Biochemist: The target is a heavy-metal-associated domain-containing protein from Fodinibius, possibly just one domain of it, and the binder is a 94-residue minibinder.

The target sequence: MQQSMKEKNIISENLKVLVFSSDINTRIKANRTKKELMALDGVYRADVDLDDPDKVLRIECHPQYEAALIEEKMTKLGFRSDRLI

The starting binder: MSFFRRAREAFSGVLSEEYRREAERVIRLIEERVRKRYGLSEEELRELGEFLRREYLERMVEEVGEAENVQEAMYRLFKMLKEAAEEFIRRRRQ

What is the site like?

Structural biologist: The structures and binding effects here all come from computation, not measurement. The target's strands present hydrophobic Val17, Val19, Val56, Leu84 and Ile85 alongside Arg58 and Asp49, and a loop carries Asp52, Pro53 and Asp54. The binder meets this surface with helices 1 and 3.

Biochemist: The first variant changes binder arginine 25 to tyrosine and phenylalanine 78 to histidine. Arg25, in helix 1, grazes target Leu84 and Ile85; Phe78, in helix 3, rests against those plus Val19 and Val56. What is the predicted consequence for engagement?

Structural biologist: Probably much weaker engagement, with no reliable bound arrangement. Polar histidine may suit that hydrophobic patch poorly, though either mutation could be responsible.

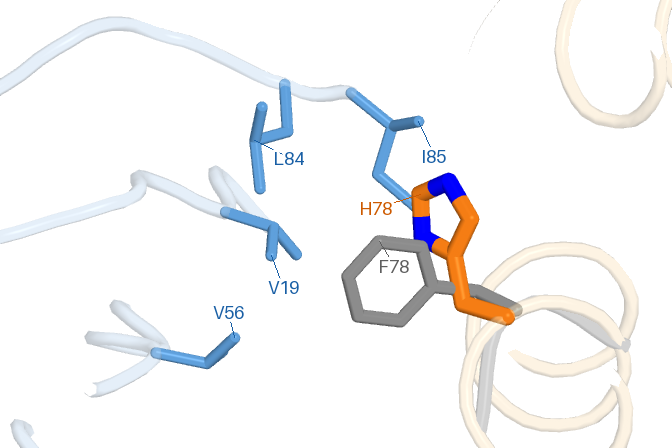
Phenylalanine 78 to histidine, overlaid on the earlier pose, with the old side chain gray, the new orange, and target Val19, Val56, Leu84 and Ile85 blue. These views use one predicted model apiece and draw its polar contacts as dashes; the text goes by what most predictions agree on, which may be fewer bonds.

Biochemist: Binder Glu72, in helix 3, only brushes target Arg58. Is binding enhanced by glutamate 72 to leucine?

Structural biologist: Yes, predicted binding is enhanced, making this the best design so far. Leucine settles against target Leu15, probably adding hydrophobic contact where glutamate contributed little.

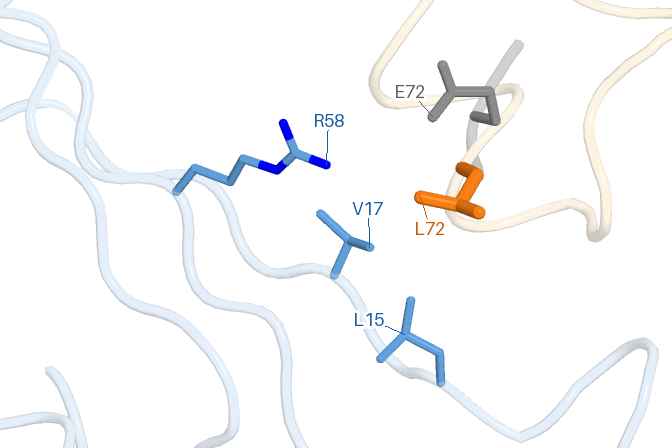
Glutamate 72 to leucine, with target Leu15, Val17 and Arg58.

Biochemist: Consider glutamine 71 to valine, also in helix 3. The glutamine lies against target Lys16 and Val17 and hydrogen-bonds to the Val17 backbone. Does this raise, lower or preserve binding?

Structural biologist: It lowers predicted binding sharply, leaving no convincing pose. Valine's side chain cannot make that hydrogen bond, which this version of the binder seems to need.

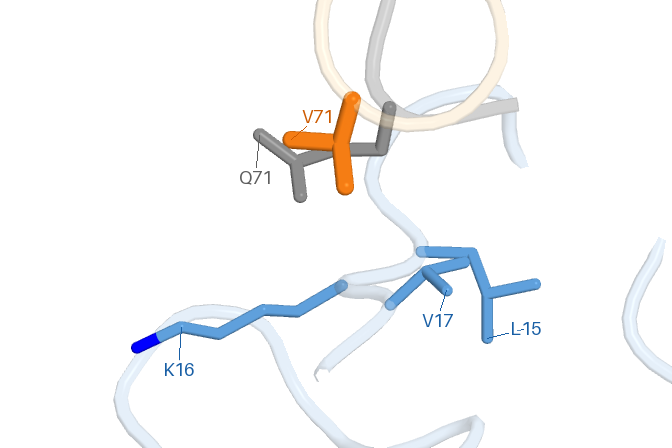
Glutamine 71 to valine, with target Leu15, Lys16 and Val17.

Biochemist: If glutamine 71 to valine comes with glutamate 83 to arginine, at a helix 3 position lacking steady target contact, does binding suffer?

Structural biologist: Yes, it is predicted to suffer badly, again without a dependable pose. The arginine apparently cannot make up for losing the glutamine.

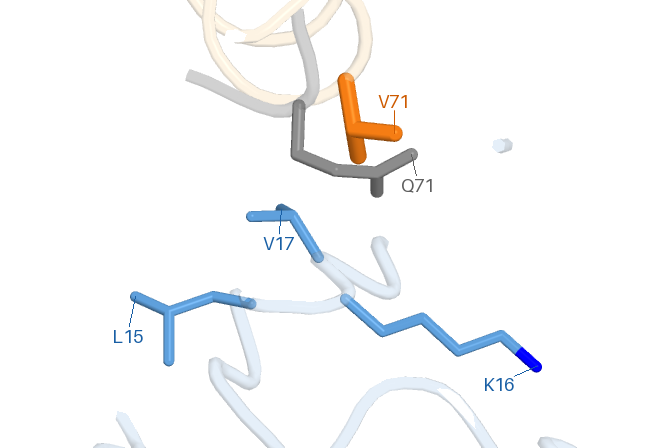
Glutamine 71 to valine in the paired variant, with target Leu15, Lys16 and Val17.

Biochemist: Binder Asn69, in a loop, hydrogen-bonds to the backbone of target Ser12. Binder Lys82, in helix 3, touches target Val56 and forms salt bridges with Asp52 and Asp54. What do asparagine 69 to threonine and lysine 82 to arginine do to affinity?

Structural biologist: They greatly lower computed affinity, and the binder's placement becomes uncertain. Arginine keeps the charge, so its bulkier tip or threonine's different hydrogen-bonding geometry may be the trouble.

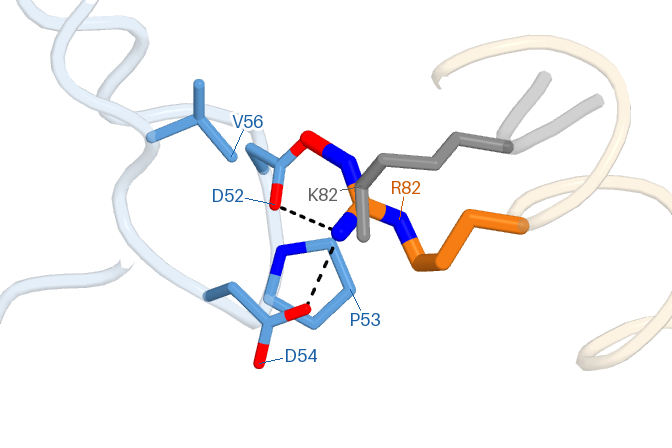
Lysine 82 to arginine, with target Asp52, Pro53, Asp54 and Val56.

Biochemist: Binder Tyr75, in helix 3, covers target Val17, Val19 and Arg58. How does tyrosine 75 to leucine fare against the best design so far?

Structural biologist: Far worse, in the predictions. Leucine keeps only target Val17. Binder Val26 reaches target Ile85, but binder Leu72 leaves target Leu15, and binder Lys79 loses its salt bridges to target Asp49 and Asp52. In this setting, the ring may help position the whole helix.

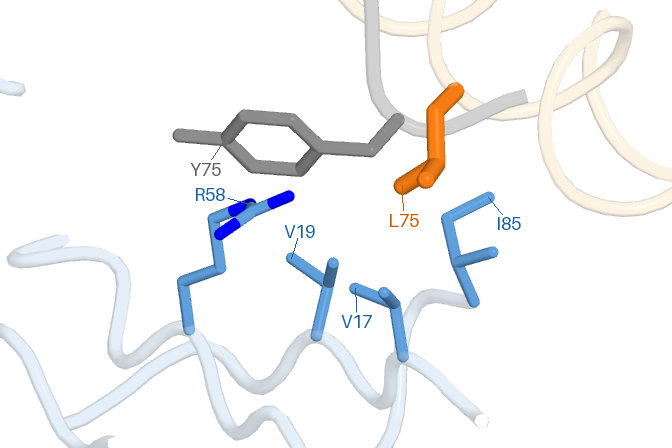
Tyrosine 75 to leucine, with target Val17, Val19, Arg58 and Ile85.

Biochemist: Take leucine 29 to isoleucine, arginine 37 to histidine, asparagine 69 to histidine and lysine 79 to arginine. In helix 1, Leu29 touches target Leu84, and Arg37 meets target Pro53 and Asp54. Asn69 holds target Ser12, and Lys79 pairs with target Asp49 and Asp52. What do you predict for engagement?

Structural biologist: Probably far weaker engagement. Binder His69 adds a backbone hydrogen bond to target Glu13, and binder Arg79 keeps its bridges. However, the binder's Ile29 makes only glancing contact, His37 loses the salt bridge, Leu72 leaves target Leu15, and Glu86 approaches the like-charged target Asp52. No single mutation can be blamed.

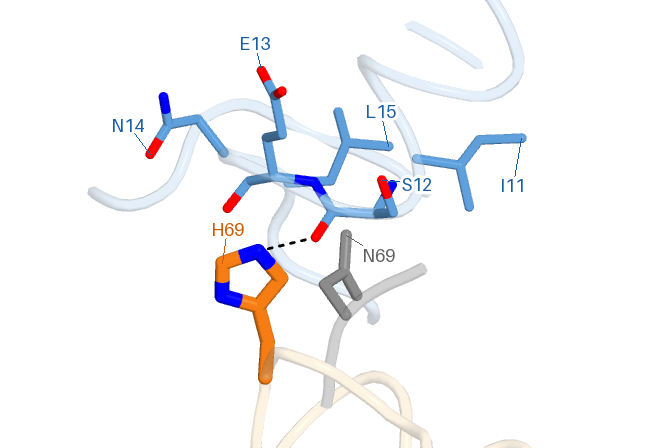
Asparagine 69 to histidine, with target Ile11 through Leu15.

Biochemist: Is binding enhanced by arginine 35 to serine together with tyrosine 75 to leucine? Arg35, in helix 1, has no lasting target contact, while Tyr75 spans target Val17, Val19 and Arg58.

Structural biologist: No, modelled binding is greatly diminished. Binder Leu75 touches target Ile11 and Val17, but the binder again loses its Leu72 contact with target Leu15 and its Lys79 bridges. The serine stays off the interface and seems to offer no rescue.

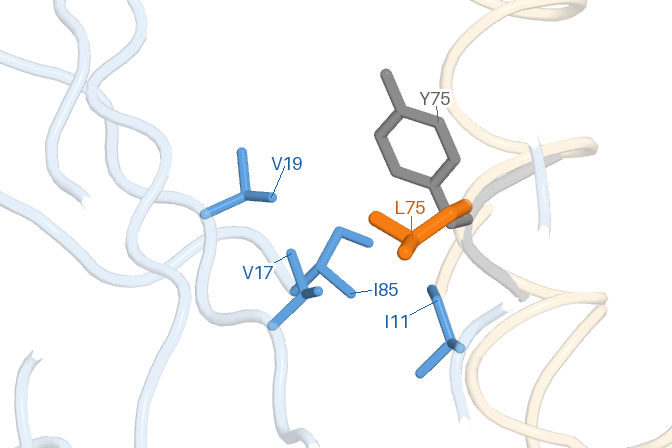
Tyrosine 75 to leucine, with the old binder overlaid on the new pose beside target Ile11, Val17, Val19 and Ile85.

Biochemist: Consider arginine 33 to lysine with glutamine 71 to leucine. Arg33, in helix 1, bridges to target Asp54 and touches Leu84; binder Gln71 holds the target Val17 backbone. Is binding raised, lowered or preserved?

Structural biologist: Lowered steeply, by prediction, with no trustworthy pose. Leucine also lacks glutamine's hydrogen-bonding amide, a plausible cause, although the lysine may contribute.

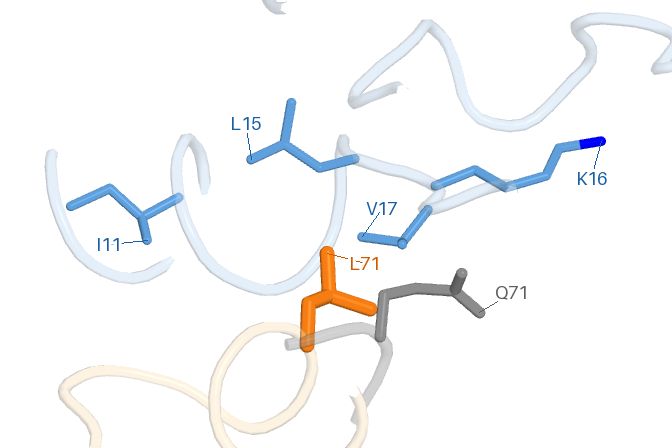
Glutamine 71 to leucine, with target Ile11, Leu15, Lys16 and Val17.

Biochemist: Would binding suffer with glutamate 68 to alanine and tyrosine 75 to lysine? Glu68, in a loop, skims target Ile11 and Ser12; Tyr75 still covers target Val17, Val19 and Arg58.

Structural biologist: Yes, it is expected to suffer severely, and no clear complex emerges. Lysine would put positive charge near the target's valines and Arg58, which looks unfavorable, though its effect isn't isolated.

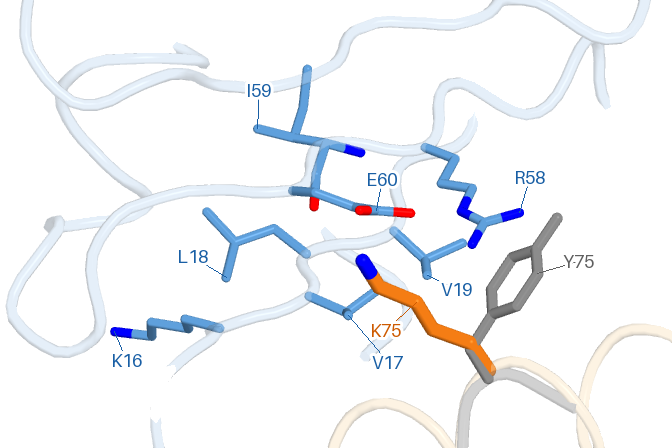
Tyrosine 75 to lysine, overlaid on the earlier pose, with target residues including Val17, Val19 and Arg58.

Biochemist: What does arginine 33 to lysine alone do to affinity, given the arginine's contacts with target Asp54 and Leu84?

Structural biologist: It lowers predicted affinity. Lysine retains both the salt bridge and the packing, so the contacts don't explain the drop.

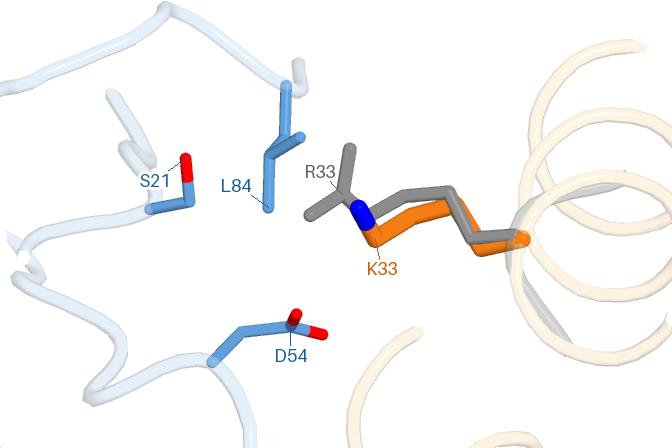
Arginine 33 to lysine, with target Ser21, Asp54 and Leu84.

Biochemist: How does lysine 82 to alanine fare, replacing the side chain that meets target Asp52, Asp54 and Val56?

Structural biologist: Much worse, as computed. Alanine makes no steady contact. Binder Arg33 picks up target Asp52 but leaves Leu84, and binder Phe78 leaves target Val19. The acidic loop appears to need lysine's reach and charge.

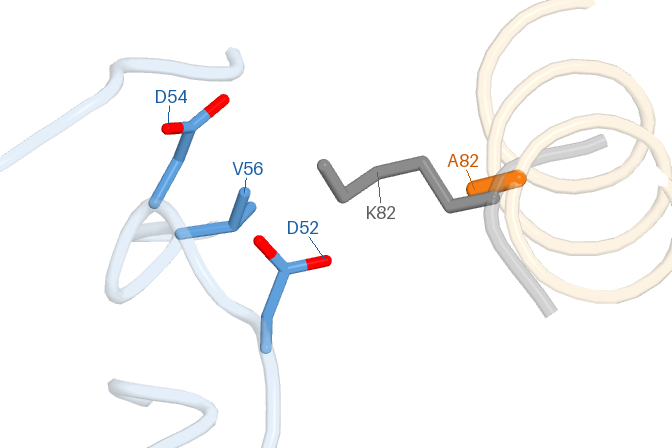
Lysine 82 to alanine, with target Asp52, Asp54 and Val56.

Biochemist: Predict the consequence of methionine 80 to alanine with leucine 81 to glycine. Neither helix 3 residue consistently touches the target.

Structural biologist: Stronger engagement is predicted, and this becomes the best design so far. Neither new residue contacts the target, but binder Leu29 moves from target Leu84 to Ile85, binder Arg33 nestles against target Asp54, and binder Leu72 gains target Val17. Binder Phe78 loses target Val19 and Val56. Glycine usually destabilizes helices, so the gain is hard to explain; smaller side chains may let the helices settle differently.

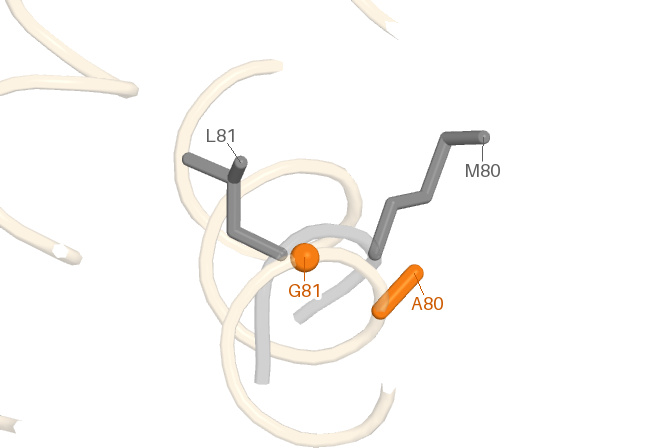
Methionine 80 to alanine and leucine 81 to glycine, with no target residue near enough to draw.

Biochemist: Is binding enhanced by combining arginine 35 to serine, glutamine 71 to valine, tyrosine 75 to leucine and glutamate 83 to arginine? Gln71 holds target Lys16 and Val17, Tyr75 touches target Val19 and Arg58, and the others lack steady contacts.

Structural biologist: Yes, modelled binding is enhanced, and all four carry forward into the best design so far. The pose shifts: binder Val71 sits against target Val17 and Ile85, and binder Leu75 against target Val19 and Arg58. The binder's Met74 gains target Ile85, its Leu72 trades target Glu60 for Arg58, and its Leu29 returns to target Leu84, which its Arg33 leaves. The serine and arginine stay off the interface.

These same mutations did badly as separate pairs. Perhaps shrinking positions 71 and 75 together permits a new fit, or the changes at 80 and 81 prepare for it.

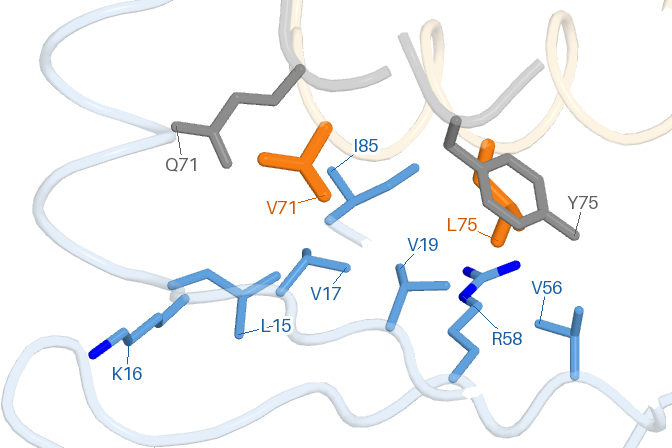
Tyrosine 75 to leucine and glutamine 71 to valine, with target residues including Val17, Val19, Arg58 and Ile85.

Biochemist: Consider arginine 33 to alanine with glutamate 68 to lysine. Arg33 bridges to target Asp54, and Glu68 grazes target Ile11. Does binding rise, fall or hold?

Structural biologist: Predicted binding falls. The pose moves, the alanine scarcely reaches target Asp54, and the lysine finds no stable partner. The missing salt bridge is a likely contributor, though the mutations aren't separated.

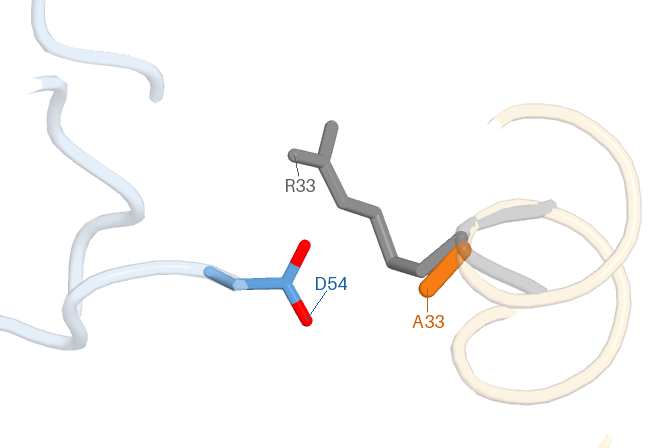
Arginine 33 to alanine, with the old binder overlaid on the new pose beside target Asp54.

Biochemist: Binder Lys79, in helix 3, now lies against target Val56 and pairs with Asp49. Would lysine 79 to histidine make binding suffer?

Structural biologist: Yes, heavily, according to the prediction, which gives no credible pose. Histidine is shorter and mostly neutral, so it probably cannot sustain the salt bridge.

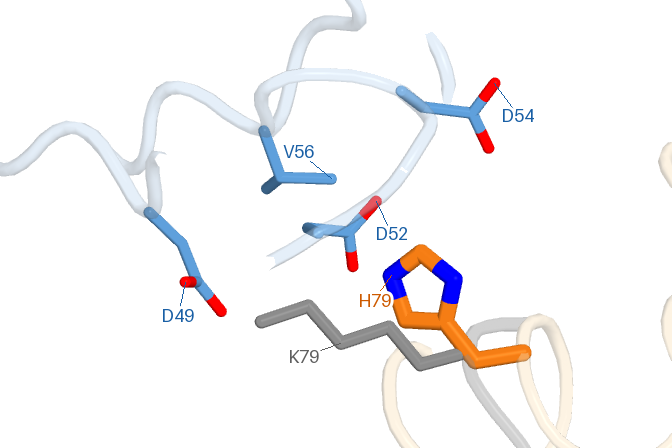
Lysine 79 to histidine, with target Asp49, Asp52, Asp54 and Val56.

Biochemist: What do leucine 72 to glutamate and leucine 75 to tyrosine, both reversions, do to affinity? The leucines touch target Val17 and Val19 respectively, and both touch target Arg58.

Structural biologist: They lower computed affinity greatly. The glutamate bridges to target Arg58 and the tyrosine touches target Val19, Val56 and Arg58, which sounds favorable. But position 72 gives up target Val17, and binder Lys79 loses its packing against target Asp49. Those losses may outweigh the gains, though the contacts don't fully explain so large a drop.

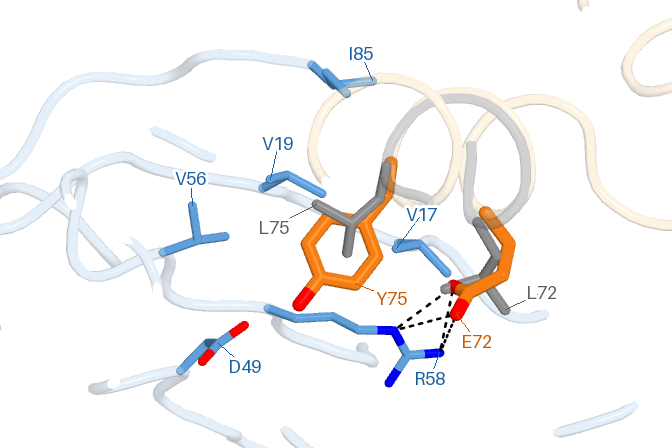
Leucine 75 to tyrosine and leucine 72 to glutamate, with target residues including Val17, Val19, Val56 and Arg58.

Biochemist: How does a variant with arginine 25 to isoleucine, leucine 29 to isoleucine, leucine 75 to methionine and lysine 82 to isoleucine fare? On the target, the old residues respectively brush Leu84 and Ile85, touch Leu84, cover Val19 and Arg58, and bridge to Asp52 and Asp54.

Structural biologist: It is predicted to fare far worse, with no settled placement. Losing the charge at 82 is a reasonable suspect, given the alanine result, but any of the four could contribute.

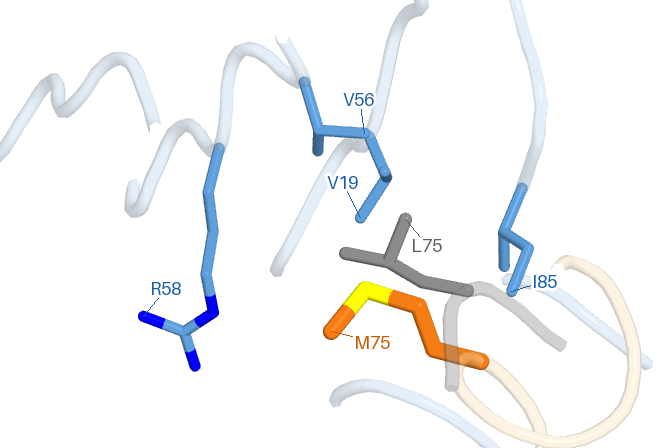
Leucine 75 to methionine, with target Val19, Val56, Arg58 and Ile85.

Biochemist: Predict engagement after arginine 33 to glutamine, glutamate 68 to arginine, phenylalanine 78 to proline and lysine 82 to histidine. Arg33 and Lys82 bridge to the target's acidic loop, Glu68 skims target Ile11, and Phe78 rests on target Leu84.

Structural biologist: Much weaker engagement is expected, and no reliable complex emerges. The variant removes positive charges facing the loop and puts proline inside helix 3, either of which could be costly.

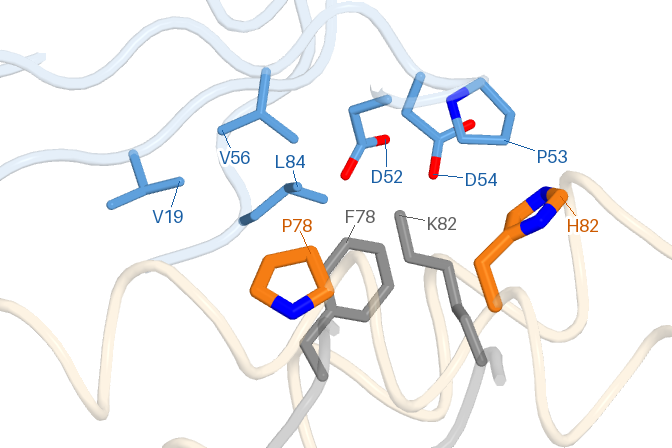
Lysine 82 to histidine and phenylalanine 78 to proline, with target residues including Asp52, Asp54 and Leu84.

Biochemist: Which design is best overall?

Structural biologist: The one combining glutamate 72 to leucine, methionine 80 to alanine, leucine 81 to glycine, arginine 35 to serine, glutamine 71 to valine, tyrosine 75 to leucine and glutamate 83 to arginine. It is predicted to bind far better than the starting binder, with a confidently modelled interface.

Its sequence: MSFFRRAREAFSGVLSEEYRREAERVIRLIEERVSKRYGLSEEELRELGEFLRREYLERMVEEVGEAENVVLAMLRLFKAGKRAAEEFIRRRRQ

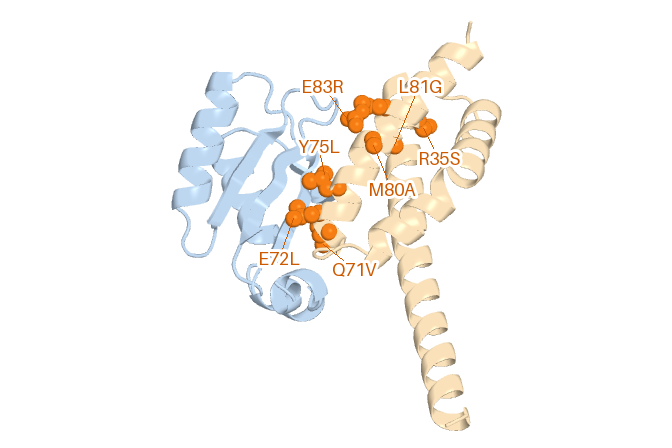
The final complex, with the target pale blue, the binder pale orange, and side chains that differ from the start as orange spheres.

Biochemist: So what does this target want from a binder?

Structural biologist: The predictions favor a hydrophobic face beside a cluster of long, positively charged side chains. Binder Leu29, Val71, Leu72, Met74, Leu75 and Phe78 cover target Val17, Val19, Arg58, Leu84 and Ile85. Binder Arg33 and Arg37 pair with target Asp54, binder Lys79 with target Asp49, and binder Lys82 with target Asp52 and Asp54.

They disfavor removing those charges, and even lysine falls short of arginine at binder position 33. Variants bringing histidine or proline to 78, lysine to 75 or glutamate back to 72 also do poorly, though always alongside other mutations. Valine at 71 and leucine at 75 are favored only together, in the shifted pose of a binder that also carries Ser35, Ala80, Gly81 and Arg83. In the earlier setting, the predictions prefer a hydrogen-bonding glutamine at 71 and an aromatic tyrosine at 75.